Side-chain changes in a minibinder against an IS200/IS605 transposase

The target is an IS200/IS605 family transposase from Leptotrichiaceae, or possibly one domain of it.

Target sequence: MEIYGNNHSVFALYYQLVLVTKNRNQIFNEEITRYAMDKFSELSKNYLIELYDHSYEKDHIHIKFKAHPKSEISKFINAYKSATSRLIKKEFDYVTPQLDDGGLWEKTYFLITEGVPSQDMINHYIKTKIKCNIIDHDCSCYGCKE

The site is formed mainly by two largely helical stretches of the target, K39 to Y47 and A79 to E91. They mix nonpolar residues, such as L43, A83 and L87, with polar and charged ones, such as K45, N46, R86 and K90. The binder has 66 residues and three helices.

Starting sequence: SDAEFLLEFLNEMIETLENSDLSPEQAKEYKANVAKFILSSVAEFTGEEDRAAVAEIKAKVAAMQQ

Modelled complex:
Amino acid sequence: MEIYGNNHSVFALYYQLVLVTKNRNQIFNEEITRYAMDKFSELSKNYLIELYDHSYEKDHIHIKFKAHPKSEISKFINAYKSATSRLIKKEFDYVTPQLDDGGLWEKTYFLITEGVPSQDMINHYIKTKIKCNIIDHDCSCYGCKE
Amino acid sequence: SDAEFLLEFLNEMIETLENSDLSPEQAKEYKANVAKFILSSVAEFTGEEDRAAVAEIKAKVAAMQQ
């Protein structure tokens, strides 16, 4: 799990998302999944969300992404579900008959944060930040410890 | 038309931008990302029934990127 951030903040916000097709319809294949992941990557940039891994079965996709403290994760997931439900049916018109009432996704989703906090990462940040604050100069900092 | 939901998405994304505290550089990147998502998605709508909506979407994307 990689730490990232800006000049003022450090964060590591990793999540796993599972989206299941409505009634567990057998929809996903390689082509549809690639299209769905392309749309994920395109839309997610406006939410400070970055896709880094995925897998699928015919009735669900499993998505791993990292986020920013300002990411509106729930708003993004709902936008993504809404967009892909319509876009996938348009691009792959043979999918529409398989979706009796037109909806692609189950109403609910599974979202969980990933990883166990590393005490070593926490202690490293505390140690270097305290030293850098006392010294008060160049925080590109691999020189500030040891 | 089937493409009108993309206009709704575009409007929501513009409103989000207008209510944001993004820097000029961040706002420019946000707009580019919106344009990429919307224009790549609207390309799927080639039927005559979508022509008016597609034209409106493209015009609004262009105006946003001014």

All structures and outcomes here are computed predictions, not laboratory measurements. Each variant is made from the current lead, the best design so far, and compared with it. At first, that is the starting design.

Variant 1. F37Y adds a hydroxyl to a ring in the binder's second helix that rests against target K39, E42 and L43. The variant is predicted to bind worse, so F37 stays. No reliable bound structure emerges, but the hydroxyl may be hard to accommodate among L43 and the carbon chains of its charged neighbours.

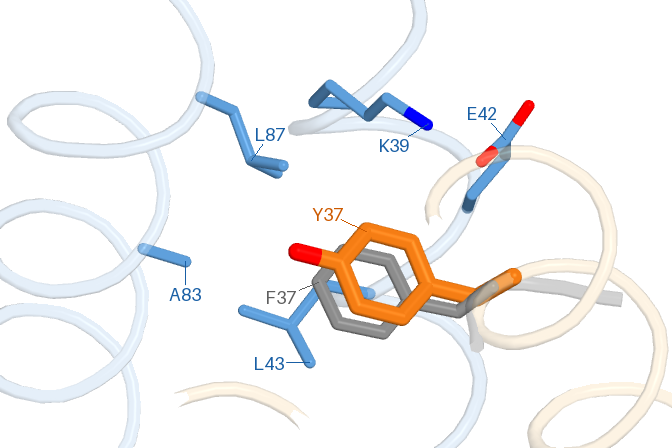
F37Y overlaid on the current lead's pose near target K39, E42 and L43, with the old side chain gray, the new one orange and target residues blue. These views use one predicted model apiece and draw its polar contacts as dashes; the text counts only contacts that most of the models share.

Variant 2. D2E lengthens an acidic side chain at the start of the binder's first helix, where the aspartate only grazes target K90. Predicted affinity falls, and the change is dropped. The glutamate's contacts are uncertain. Since the charge is the same, the cause may be its reach or its effect on the helix end.

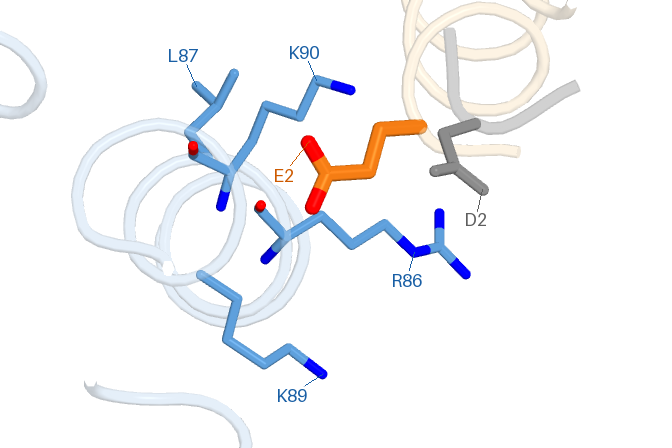
D2E overlaid on the current lead's pose, with target R86, L87, K89 and K90.

Variant 3. K36Y replaces a second-helix lysine that lies near another positive charge, target K45. The change is predicted to be deleterious, and the binder keeps K36. Removing a repulsion might be expected to help, and with no dependable pose for the variant, the contacts leave the result unexplained.

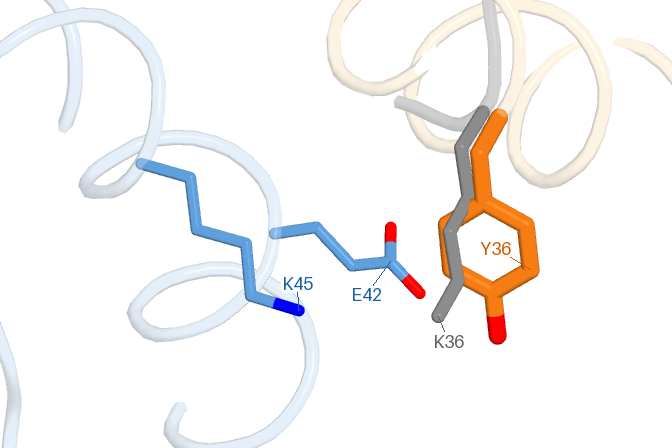
K36Y placed on the current lead's pose beside target E42 and K45.

Variant 4. F9L puts a smaller nonpolar residue in the first helix, where the phenylalanine lies against target A79, S82 and A83. This variant is predicted to bind far better and becomes the current lead. The leucine only brushes target L43, Y47 and A79. Its own contacts hardly explain the gain, so the ring may have crowded the interface and kept other residues from settling.

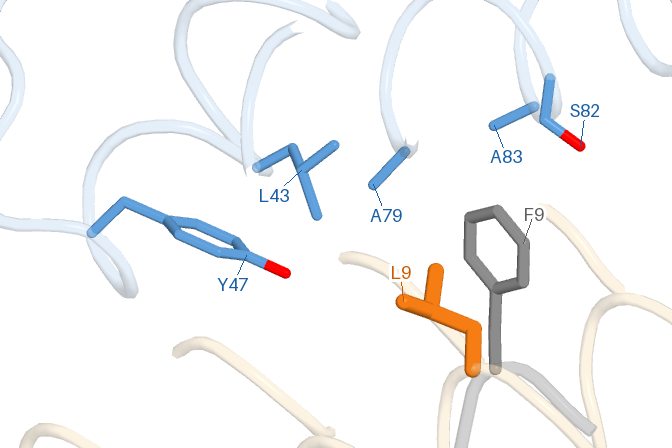
F9L among target L43, Y47, A79, S82 and A83.

Variant 5. M13W exchanges a flexible first-helix methionine, in contact with target N46, for a large, rigid ring system. Predicted affinity falls, so M13 remains. The tryptophan reaches target L43, N46 and Y47 and hydrogen-bonds to Y47. However, binder Y30 loses its backbone hydrogen bond to target N46, and binder F37 and S41 lose their interactions with target K39. The added bulk probably gains local contacts at the expense of the second helix's fit.

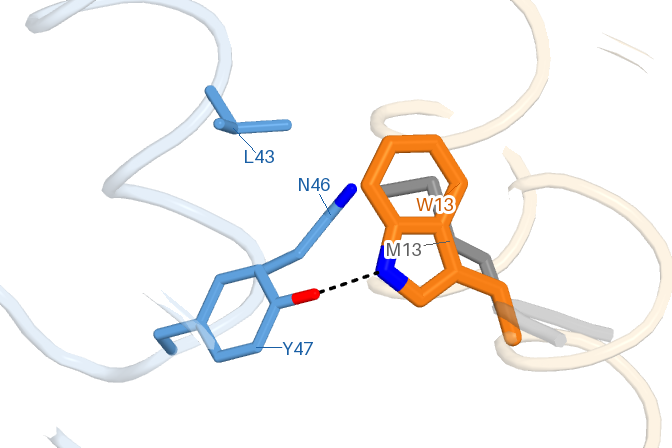
M13W with target L43, N46 and Y47.

Variant 6. F37L substitutes a branched aliphatic side chain for the ring that meets target K39, E42 and L43. The variant is predicted to bind far worse and is set aside. It cannot be placed on the target with confidence. Leucine is still hydrophobic, which suggests that size and shape also matter here.

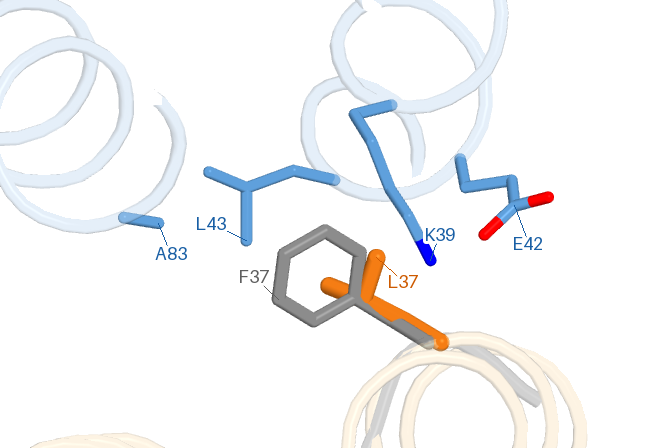
F37L overlaid on the current lead's pose, with target K39, E42, L43 and A83.

Variant 7. F37Q offers the same patch, target K39, E42 and L43, a polar amide in place of the ring. Predicted affinity falls sharply, and the current lead stands. The bound arrangement is uncertain. Glutamine could in principle hydrogen-bond to the charged residues, but that apparently cannot make up for a broad nonpolar face.

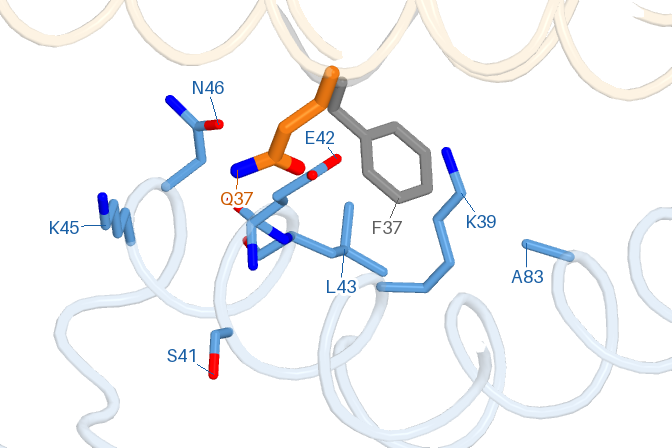
F37Q placed on the current lead's pose among target residues including K39, E42, L43 and N46.

Variant 8. F45V shrinks a residue in the loop after the binder's second helix, where the ring leans on target L87 and K90. The change is predicted to be strongly deleterious and is not kept. There is no trustworthy pose to inspect, but valine is probably too short to cover both the leucine and the lysine's carbon chain.

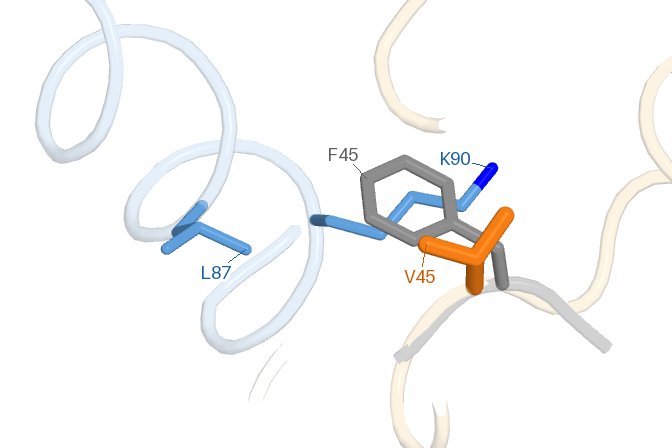
F45V overlaid on the current lead's pose beside target L87 and K90.

Variant 9. F37H sets a smaller, more polar aromatic ring where the phenylalanine touches target K39, E42 and L43. The variant is predicted to bind far worse, so F37 is retained. The histidine's contacts are unresolved. Taken together, the replacements suggest a need for a large, flat, nonpolar ring, a description that tyrosine, leucine, glutamine and histidine each miss in some way.

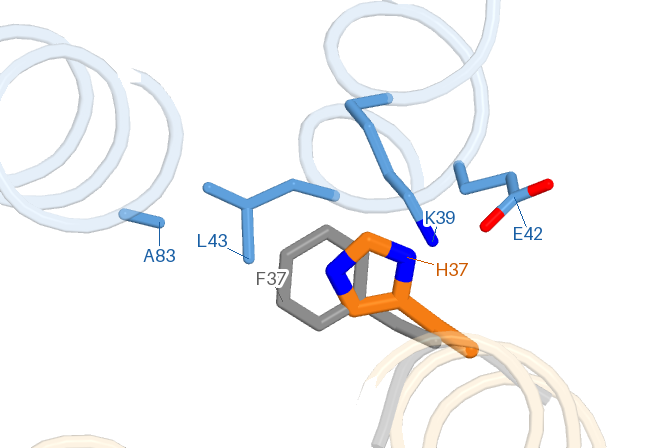
F37H placed on the current lead's pose, with target K39, E42, L43 and A83.

Variant 10. V34A trims a second-helix residue that makes only glancing contact with target N46. Predicted affinity rises greatly, and the new current lead carries both F9L and V34A. Binder A34 makes a backbone hydrogen bond with target N46. The smaller side chain probably allows a closer approach, and alanine's preference for helices may also help.

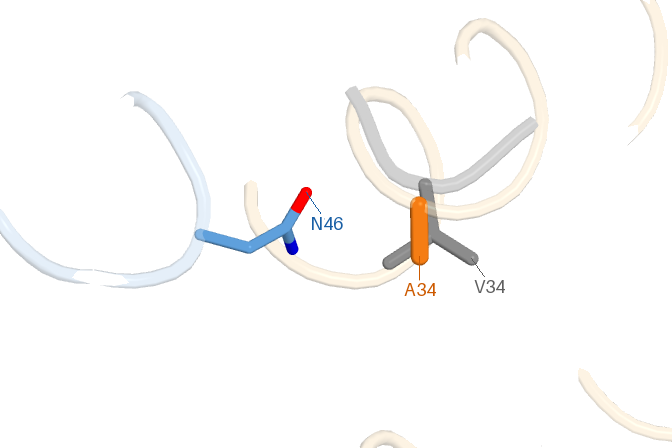
V34A beside target N46.

Variant 11. Y30V alters the residue one helical turn earlier, which both lies against target N46 and makes a backbone hydrogen bond with it. The variant is predicted to bind far worse, and Y30 stays. Valine keeps only a faint contact with N46 and lacks the hydrogen bond, while binder K36 is no longer close to target K45. A short, beta-branched residue may both remove packing and shift this helix.

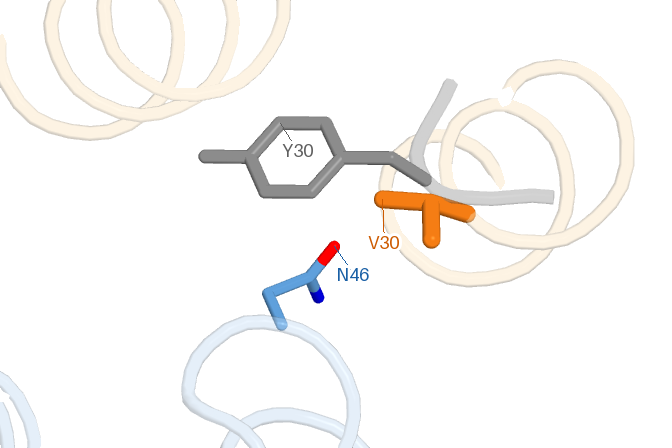
Y30V beside target N46.

Variant 12. N33D turns a neutral second-helix amide, which rests on target K45, into an acid of similar size. The change is predicted to be strongly deleterious and is discarded. A salt bridge looks plausible on paper, but no reliable pose supports one. Partly shielding a charge from water may cost more than the pairing returns.

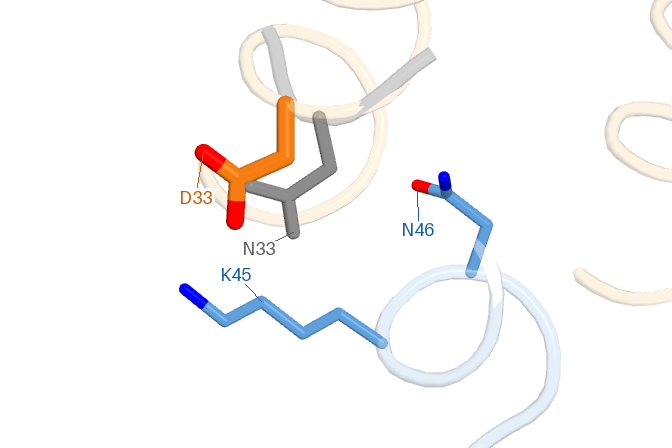
N33D with target K45 and N46.

Variant 13. L6F enlarges a first-helix residue that has no consistent contact with the target. The change is predicted to be beneficial and joins F9L and V34A in the current lead. The ring sits against target A83, R86 and L87. Nearby, binder D2 gains packing and a salt bridge with target R86, and binder F5 trades target L87 for S82. Binder E44 loses its hydrogen bond to target Y35 and its contact with L87. Filling space that leucine left open appears to outweigh those losses.

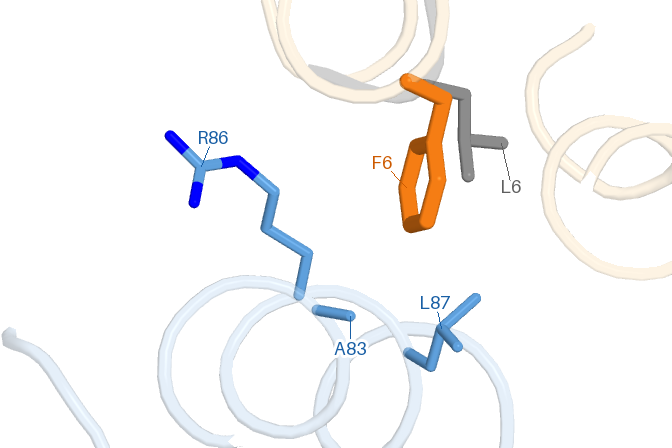
L6F with target A83, R86 and L87.

Variant 14. F6V puts a short, branched side chain in place of the ring now touching target A83, R86 and L87. Predicted affinity falls steeply, so F6 is kept. Valine, like the earlier leucine, makes no lasting contact with the target. The three residues together suggest that this position needs reach as well as hydrophobicity.

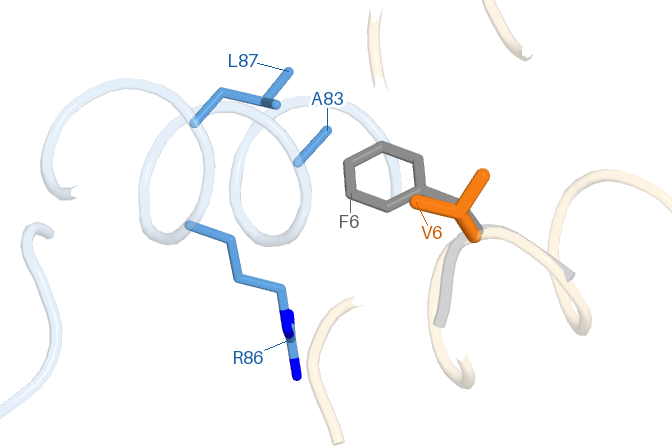
F6V with target A83, R86 and L87.

Variant 15. T46D introduces a negative charge at a binder loop position that has no regular partner on the target. The change is predicted to be roughly neutral and is not carried forward. The aspartate finds no steady partner either, which probably explains the tolerance. Binder F37 loses contact with target K39, and binder E44 with target K90, at no evident cost.

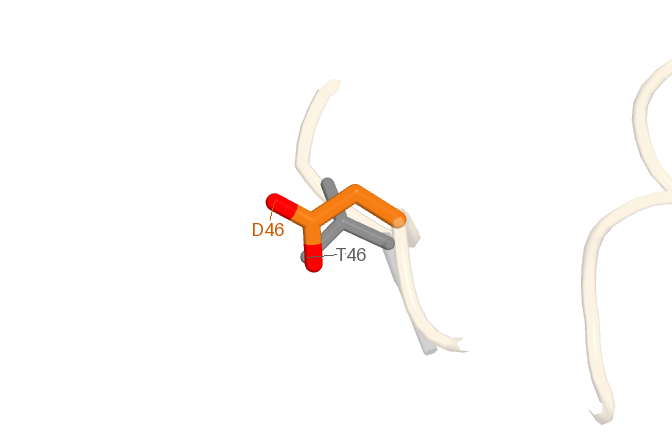
T46D, with no target residue near enough to be drawn.

Variant 16. A52E adds a longer, acidic side chain in the binder's third helix, where the alanine makes no persistent target contact. Predicted affinity stays about the same, and the current lead is unchanged. The glutamate likewise does not engage the target, although binder F45 picks up a contact with target R86. The position is probably too far from the interface to matter much.

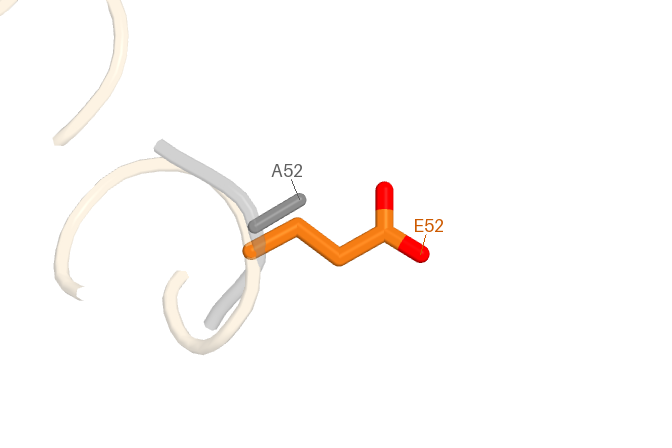
A52E, with no target residue within drawing distance.

Variant 17. N33R places a long, positive side chain where the binder's asparagine meets target K45. The variant is predicted to bind far worse, so N33 stays. The arginine only skims target K45 and N46. Binder Y30 shifts its packing from target N46 to L48, while binder M13 gains target L43 and binder F45 gains target R86. Repulsion from K45 may contribute, but since aspartate is also disfavored, the simpler inference is that the position suits a compact, uncharged residue.

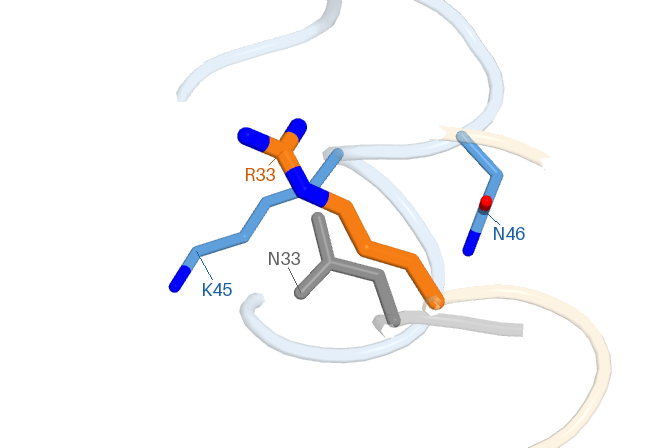
N33R with target K45 and N46.

The best design overall is variant 13, which combines F9L, V34A and L6F. It is predicted to bind far better than the starting design, and its interface is modelled with confidence.

Final sequence: SDAEFFLELLNEMIETLENSDLSPEQAKEYKANAAKFILSSVAEFTGEEDRAAVAEIKAKVAAMQQ

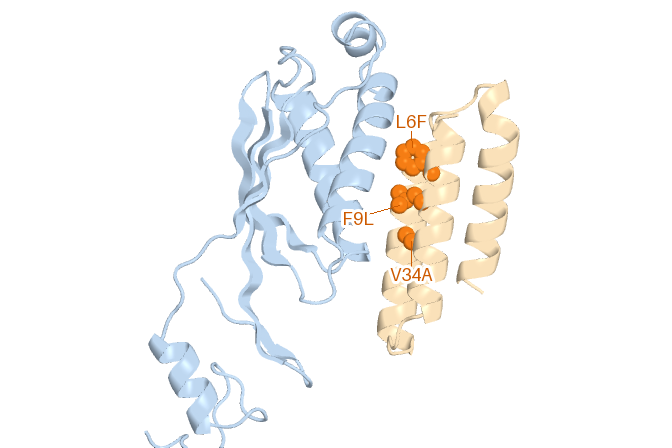
The whole final complex, with the target pale blue, the binder pale orange and the side chains that differ from the start as orange spheres.

Against this target, the predictions favor phenylalanine at three binder positions: F37 on target K39, E42 and L43, F6 on target A83, R86 and L87, and F45 on target L87 and K90. Each ring meets a leucine flanked by long charged side chains, whose carbon stems can also provide packing surface. Around target K45 and N46, they favor the binder's aromatic Y30, neutral N33 and small A34, with backbone hydrogen bonds from positions 30 and 34 to N46. At binder position 2, aspartate is preferred to glutamate, and in the final design it pairs with target R86.

The predictions argue against shrinking the anchoring rings, adding polarity at binder position 37, placing a charge at 33 or putting tyrosine at 36. They also disfavor extra bulk at 9, 13 and 34, where leucine, methionine and alanine do better than the larger alternatives tried. A larger side chain seems to help where it fills open space, and to hurt where it disturbs the fit of its neighbours.